# Nanobody variants against a rhodanese-like domain-containing protein

Target, a rhodanese-like domain-containing protein: MIRTIDRAALEAGLDAGTVIVIDALPESYYLQQHLPGAINLVADDVADRAGQLLPDKSAQIVTYCSNASCQNSSQVAAQLERLGYRNVSKYAAGIQDWTDAGLPTQSGTVPVRSNSPGSSPTP

Starting nanobody, numbered sequentially rather than by an antibody scheme: EVQLVESGGGLVQPGGSLRLSCAASGFTISYWIMSWVRQAPGKGLEWIGRIFRSGKTEYNPSLKSLVTISRDNSKNTLYLQMNSLRAEDTATYYCATQYYAGGLIDLAYWGQGTTVTVSS

The predicted pose of the binder on its target:
């Protein structure tokens, strides 16, 4: 069973820098609107992309999608747990709850991991 | 397109001060944890410090008295103020994003760097 986190705890974790947030919706939805700092990762891509995007398997990871009826966030969370990520929760109320509370969102792309730790950045 | 561009490096005399800038485009830096790191010639990476979404800062204890990190959200720009510079501060200085406050392995996206040389 995937653990849940509510809006207040998620907002506090984002402010404190203790949480990585995963948007489990298709890219078209993500580009229109997502939580601040969220990384887009859909269930079909978890096996191929999680290692690069989320190199620390002990990190606190929170998945979300649209609302409590959406299954995307649970599918991504379950796949991450299967890959050995030990601290995964879902924000079950989703981006609908976030926007209903008047909290800010972003649109478009965000920075993605560009270099391995310990390597020199290359122009 | 996401980009981080460091600037403000150059030659400075021992005891001098320097402010480095990191201009971000394609994303809003105030939604991210941002870090400064440096690499002296022939050495590994050394973490300098970070600034959280809230504006709170955290520093490498060995550098805490010499550096100050700040940001200007209206310019989407991160700053590193360095004082009382010494030859050992000669390095390439990078800014980077972090998804959360972890170690060097958790730095996500890196700038190209700006070089600081402290020399008579």
């Amino acid at each position: 069973m995937i653990r849940t986190i509510d809006r207040a705890a998620l907002e506090a974790g984002l402010d404190a820098g203790t949480v990585i947030v995963i948007d489990a919706l298709p890219e078209s939805y993500y580009l229109q609107q997502h939580l601040p700092g969220a990384i887009n990762l859909v269930a079909d891509d978890v096996a191929d992309r999680a290692g690069q995007l989320l190199p620390d398997k002990s990190a606190q990871i929170v998945t979300y999608c649209s609302n409590a009826s959406c299954q995307n966030s649970s599918q991504v969370a379950a796949q991450l747990e299967r890959l050995g990520y030990r601290n995964v929760s879902k924000y079950a109320a989703g981006i609908q709850d976030w926007t209903d509370a008047g909290l800010p969102t972003q649109s478009g792309t965000v920075p993605v991991r560009s270099n391995s730790p310990g390597s020199s950045p290359t122009p | 397109e996401v980009q981080l561009v460091e600037s403000g490096g150059g030659l400075v005399q021992p005891g001098g001060s320097l402010r480095l800038s990191c201009a971000a485009s394609g994303f809003t830096i105030s939604y991210w944890i941002m870090s400064w790191v440096r690499q002296a010639p022939g050495k590994g990476l050394e973490w300098i410090g970070r600034i959280f979404r809230s504006g709170k800062t955290e520093y490498n204890p060995s550098l805490k008295s010499l550096v100050t990190i700040s940001r200007d959200n209206s310019k989407n720009t991160l700053y590193l103020q360095m004082n009382s510079l010494r030859a050992e501060d000669t390095a390439t200085y990078y800014c980077a994003t972090q998804y959360y406050a972890g170690g060097l392995i958790d730095l996500a996206y890196w700038g190209q760097g700006t070089t600081v040389t402290v020399s008579s």

All structures and binding effects here are computed predictions that would need testing by experiment.

## Mutant 1

Do the binder swaps Tyr100Gly, Ile105Glu, Asp106Asn and Ala108Phe reduce affinity?

Result: Yes, predicted affinity falls, so the starting design stays.

In the binder's CDR3 loop, Tyr100 originally lies against target Thr18, Ile20 and Ala59 and hydrogen-bonds to Asp56. Glycine has no side chain to do this, a plausible cost, but the mutant cannot be placed reliably and no swap is isolated.

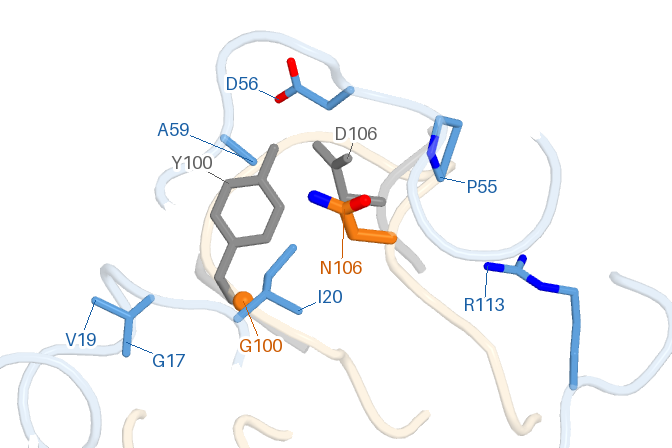
Tyr100Gly and Asp106Asn near target Ile20, Asp56 and Ala59, with old side chains gray, new ones orange and target residues blue. The close-ups each come from a single predicted structure, whose polar contacts are dashed; a bond that most other predictions lack is treated as absent in the text.

## Mutant 2

What is the call on Trp32Tyr, Ile105Glu, Asp106Asn and Ala108His: keep, cut or indifferent?

Result: Keep; predicted binding improves, making this the best design so far.

Binder His108 retains alanine's backbone hydrogen bond with target Ser114, adds one to the Pro111 backbone and rests against Pro111 and Arg113. Asn106 removes a negative charge beside target Asp56, which may relieve repulsion. Meanwhile, Tyr32 loses target Val110, and Glu105 gives up isoleucine's contact with target Pro55 and backbone bond to Arg113. The gain belongs to the set.

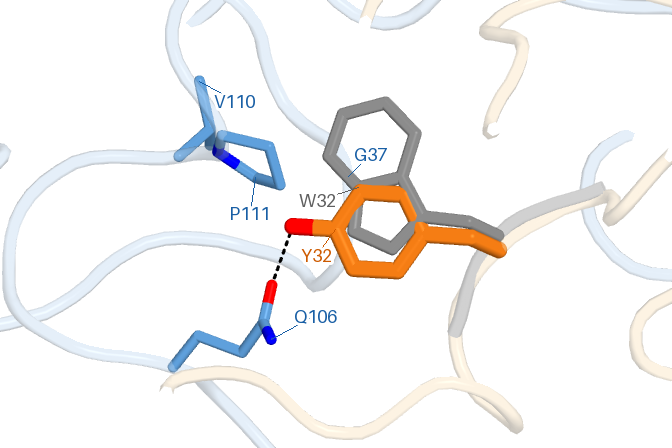
Trp32Tyr beside target Gly37, Val110 and Pro111.

## Mutant 3

Do Glu58Asp, Gln98His, Tyr99Asn and His108Gly affect binding?

Result: They seem to: predicted binding weakens.

Binder Glu58 and Gln98 have no stable target partners, whereas Tyr99 touches target Ile39 and His108 lies along Pro111 and Arg113. Shrinking those two side chains may cost packing, though the mutant's position is too uncertain to tell.

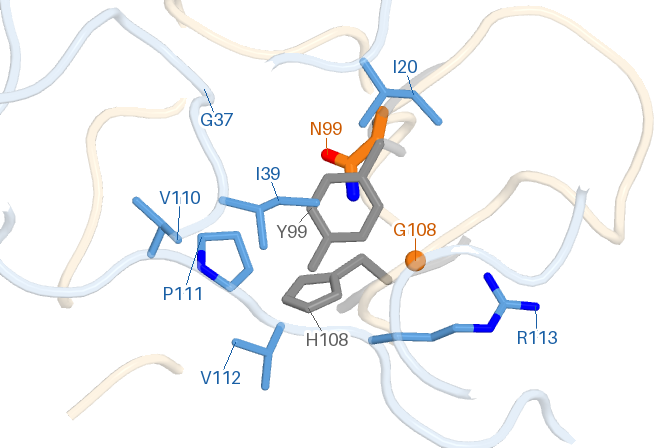
His108Gly and Tyr99Asn near target Ile39, Pro111 and Arg113.

## Mutant 4

Does His108Ala reduce affinity?

Result: No, predicted affinity is about the same, and His108 stays.

Alanine loses the histidine's contacts with target Pro111 and Arg113 but keeps the backbone bond to Ser114, while binder Thr97 picks up contact with Pro111. The ring appears dispensable here.

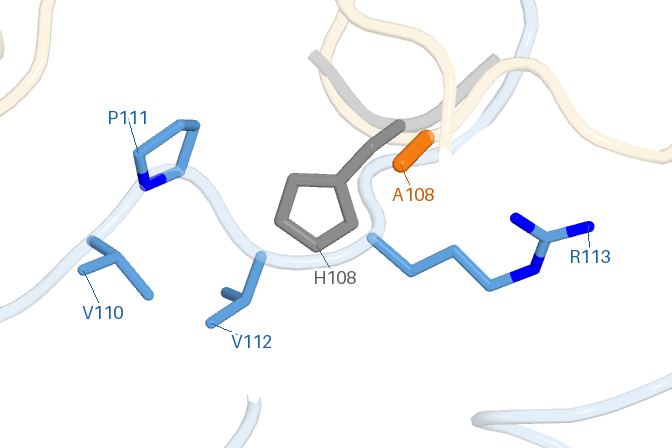
His108Ala beside target Pro111 and Arg113.

## Mutant 5

Keep, cut or indifferent: Ile29Leu, Tyr100Gly and His108Phe?

Result: Cut; modelled binding worsens.

Binder Tyr100 covers target Ile20 and Ala59, while glycine only grazes Gly17 and Ile20. Phe108 lies along target Pro111 to Arg113 without histidine's hydrogen bond, and position 29 has no lasting contact either way. Losing the tyrosine ring is a likely cause, but it is not tested alone.

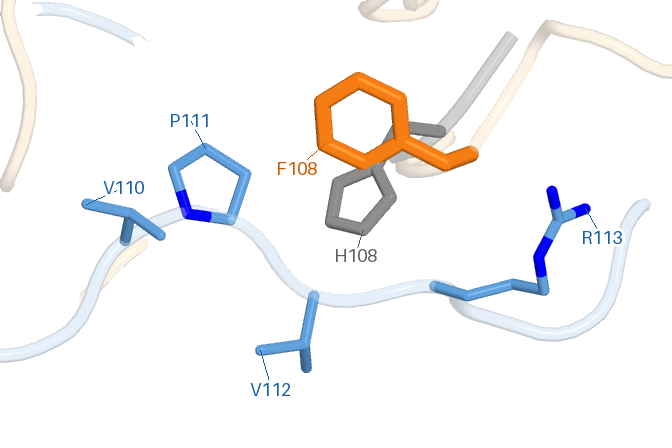
His108Phe beside target Pro111, Val112 and Arg113.

## Mutant 6

Do Gln98Asn, Tyr99Asn, Ala101Pro and His108Gly affect binding?

Result: They seem to: predicted binding weakens sharply.

Binder Ala101 shares a backbone hydrogen bond with target Gly17. Proline, rigid and lacking an amide hydrogen, could disrupt it, and polar Asn99 may suit target Ile39 poorly. No dependable structure emerges to check either idea.

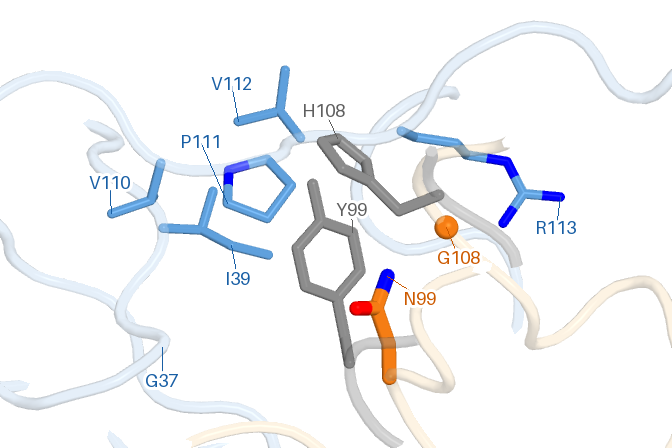
His108Gly and Tyr99Asn near target Gly37, Ile39 and Pro111.

## Mutant 7

Does Tyr32Thr reduce affinity?

Result: Yes, it reduces predicted affinity.

In the binder's CDR1, Tyr32 touches target Gly37 and Pro111, bridging two loops. Threonine is probably too short to reach them, although the model leaves the mutant's placement unresolved.

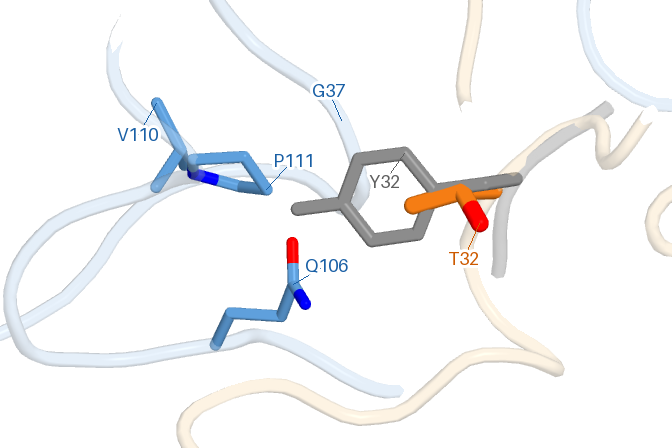
Tyr32Thr beside target Gly37 and Pro111.

## Mutant 8

What is the call on Tyr32Leu, Ser54His, Leu107Asp and His108Trp?

Result: Cut; computed binding worsens.

The binder loses the Tyr32 ring against target Gly37 and Pro111, and gains bulk at 108, which also borders Pro111. Ser54 and Leu107 only brush target Asp15 and Arg113, respectively, beforehand. With no trustworthy complex, the cause remains open.

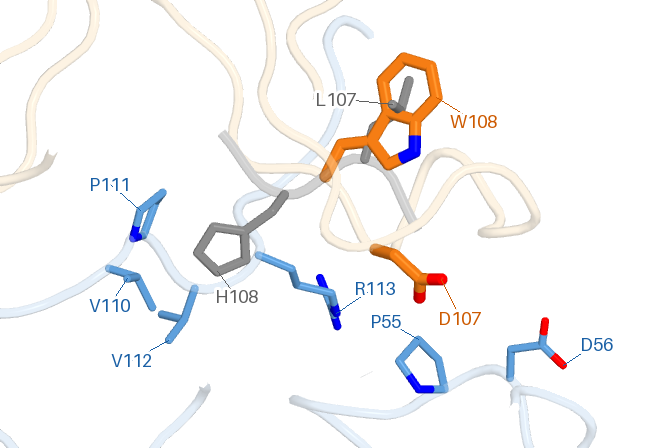
His108Trp and Leu107Asp near target Asp56, Pro111 and Arg113.

## Mutant 9

Does Tyr32Met affect binding?

Result: It doesn't appear to; predicted binding is level, and Tyr32 stays.

Methionine keeps contact with target Pro111 but loses Gly37, and binder Arg53 gains a hydrogen bond to the target's Leu14 backbone. Set beside threonine, this suggests that reaching Pro111 matters more than being aromatic.

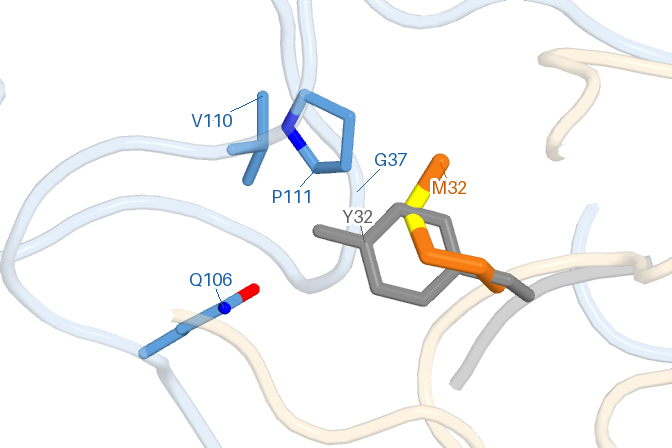
Tyr32Met beside target Gly37 and Pro111.

## Mutant 10

Does His108Gly reduce affinity?

Result: No, it leaves predicted affinity about as is, and the swap is not adopted.

Like alanine, glycine sheds the ring's contacts but preserves the backbone bond to target Ser114, and binder Thr97 again meets target Pro111. This swap alone therefore seems unlikely to explain mutants 3 and 6, which also share Tyr99Asn.

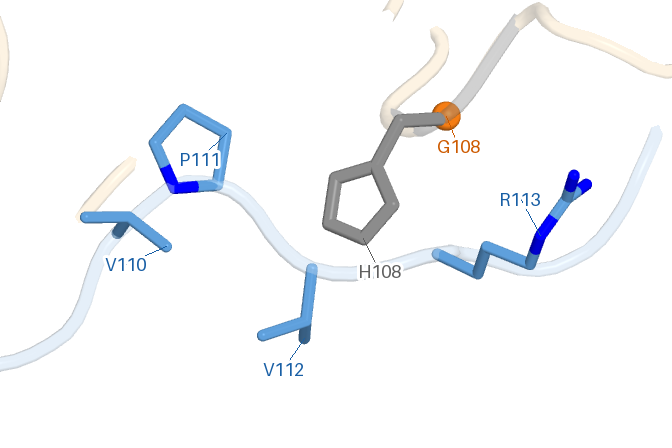
His108Gly beside target Pro111 and Arg113.

## Mutant 11

Keep, cut or indifferent: Glu58Asp, Ala101Lys and His108Ala?

Result: Indifferent; predicted binding is flat, so none carries forward.

Binder Lys101 keeps the backbone bond with target Gly17 and adds packing there, Ala108 keeps its bond with target Ser114, and position 58 still lacks a stable partner. Bonds made through the backbone plausibly explain the tolerance for such different side chains.

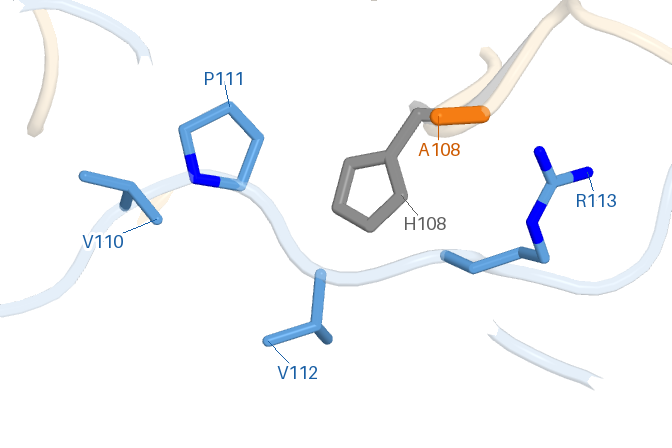
His108Ala near target Pro111, Val112 and Arg113.

## Mutant 12

Do Tyr32Thr, Arg53Asn, Ser54Arg and Leu107Gln affect binding?

Result: They seem to: modelled binding weakens greatly.

Tyr32Thr is already unfavorable alone. Shortening binder Arg53 may also remove its contact with Leu14 on a target helix, while Ser54 and Leu107 have little contact to lose. The new contacts cannot be modelled with confidence.

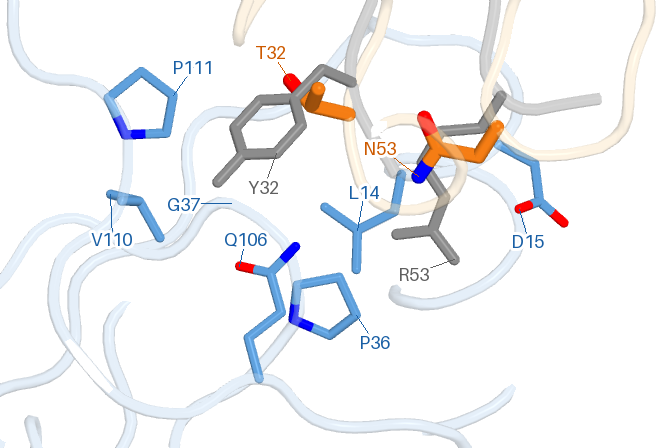
Tyr32Thr and Arg53Asn near target Leu14, Asp15, Gly37 and Pro111.

## Mutant 13

Do Phe27Ile, Tyr31Phe, Arg53Lys and Tyr99Arg reduce affinity?

Result: Yes, predicted affinity drops steeply.

All four binder residues touch the target beforehand: Phe27 at Pro111, Tyr31 at Pro36 and Gln106, Arg53 at Leu14, and Tyr99 at Ile39. A charged arginine beside nonpolar Ile39 could be costly, but no reliable structure singles it out.

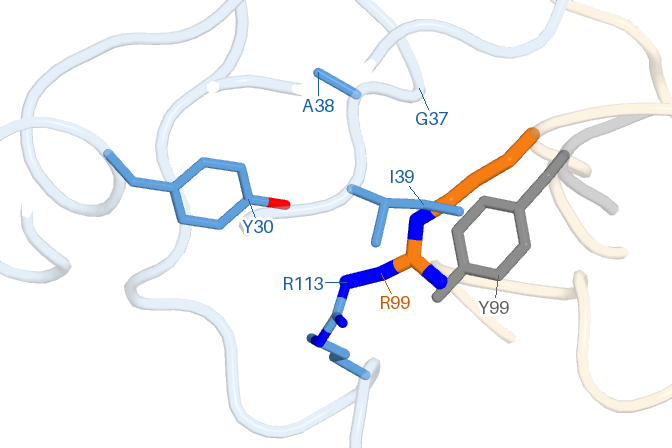
Tyr99Arg near target Tyr30, Ile39 and Arg113.

## Mutant 14

What is the call on Ser54Asp?

Result: Cut; predicted binding worsens.

Serine and aspartate at this CDR2 position both just skim target Asp15, so packing does not explain the loss. Repulsion between two nearby carboxylates is a reasonable inference.

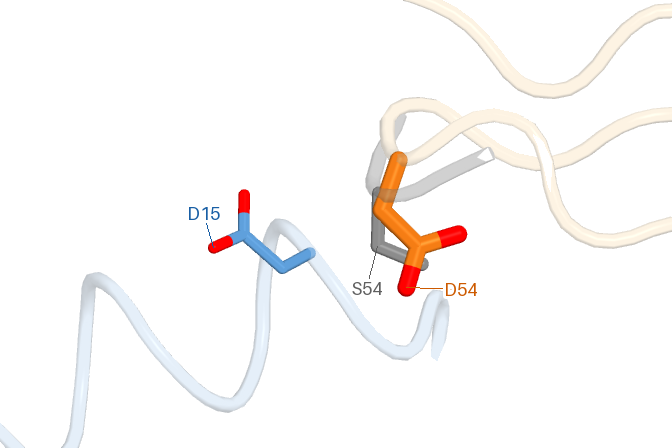
Ser54Asp beside target Asp15.

## Mutant 15

Do Phe52Tyr, Arg53Asn, Tyr99Met and Tyr109His affect binding?

Result: They seem to: computed binding is much weaker.

Beforehand, binder Phe52 and Arg53 sit against target Leu14, Ala16 and Gly17, Tyr99 against Ile39, and Tyr109 against Pro111 and Ser114. Several patches change together and the resulting complex is uncertain, so no swap can be judged separately.

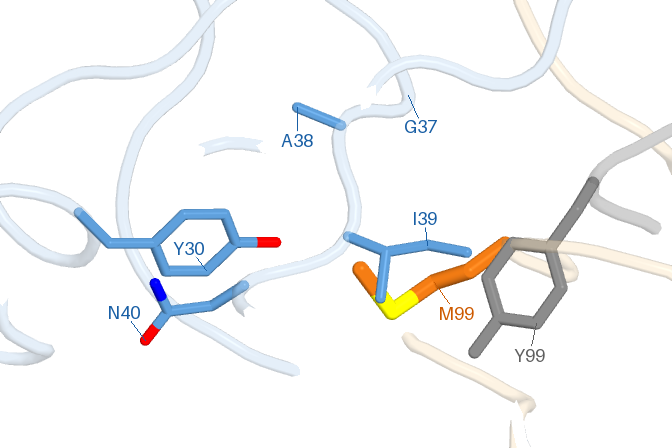
Tyr99Met near target Tyr30, Ile39 and Asn40.

## Mutant 16

Do Tyr32Trp, Phe52Leu and Glu105Ile reduce affinity?

Result: No, they raise predicted affinity, giving a new best design so far.

Two swaps restore starting residues: Trp32 regains target Val110, and Ile105 regains target Pro55 and the backbone bond to Arg113. Leu52 keeps target Ala16 but loses Gly17. Elsewhere, binder Asn106 hydrogen-bonds to target Asp56, and binder Ser54 forms a backbone bond with Asp15. Fuller nonpolar packing may help, though the three swaps share the credit.

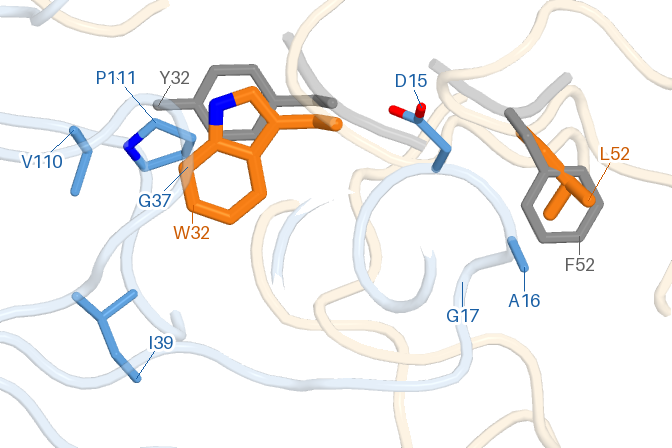
Tyr32Trp and Phe52Leu near target Ala16, Gly17, Val110 and Pro111.

## Mutant 17

Keep, cut or indifferent: Tyr99Leu?

Result: Keep; predicted binding improves greatly.

In the best design so far, binder Tyr99 touches Ile20 and Ile39 on the target's strands. Leucine touches the same pair, so the contacts alone do not explain the gain. Its compact, branched side chain may fit them better, with no hydroxyl to accommodate. Asparagine, arginine and methionine fare poorly here, but only ever alongside other swaps.

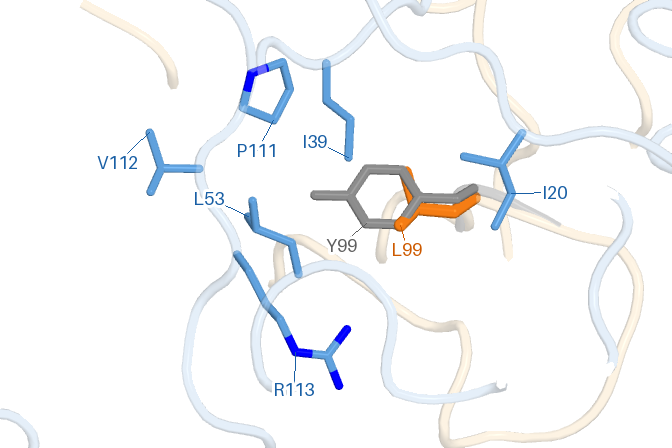
Tyr99Leu beside target Ile20 and Ile39.

## The best design overall

Mutant 17 ranks highest, with predicted binding far better than the start. It differs from the starting nanobody by Phe52Leu, Tyr99Leu, Asp106Asn and Ala108His.

Final sequence: EVQLVESGGGLVQPGGSLRLSCAASGFTISYWIMSWVRQAPGKGLEWIGRILRSGKTEYNPSLKSLVTISRDNSKNTLYLQMNSLRAEDTATYYCATQLYAGGLINLHYWGQGTTVTVSS

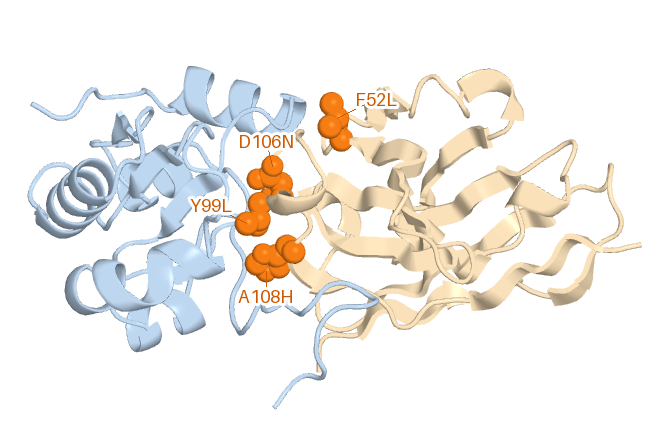
The final complex, with the target pale blue, the binder pale orange and side chains that differ from the start as orange spheres.

## What this target wants from a binder

The predictions most clearly favor leucine at binder position 99, against target Ile20 and Ile39. At 32 they favor a side chain that reaches target Pro111: the best design has tryptophan, and tyrosine and methionine perform about equally.

On the weaker evidence of combined swaps, they favor Tyr100 over target Ile20 and Ala59, nonpolar Ile105 against target Pro55, neutral Asn106 beside target Asp56, and Leu52 and Arg53 along the target helix. Binder positions 101 and 108 bond through their backbones and accept some side-chain variety.

The predictions disfavor threonine at 32 and aspartate at 54. Less certainly, they also argue against glycine at 100, proline at 101, and asparagine or arginine at 99.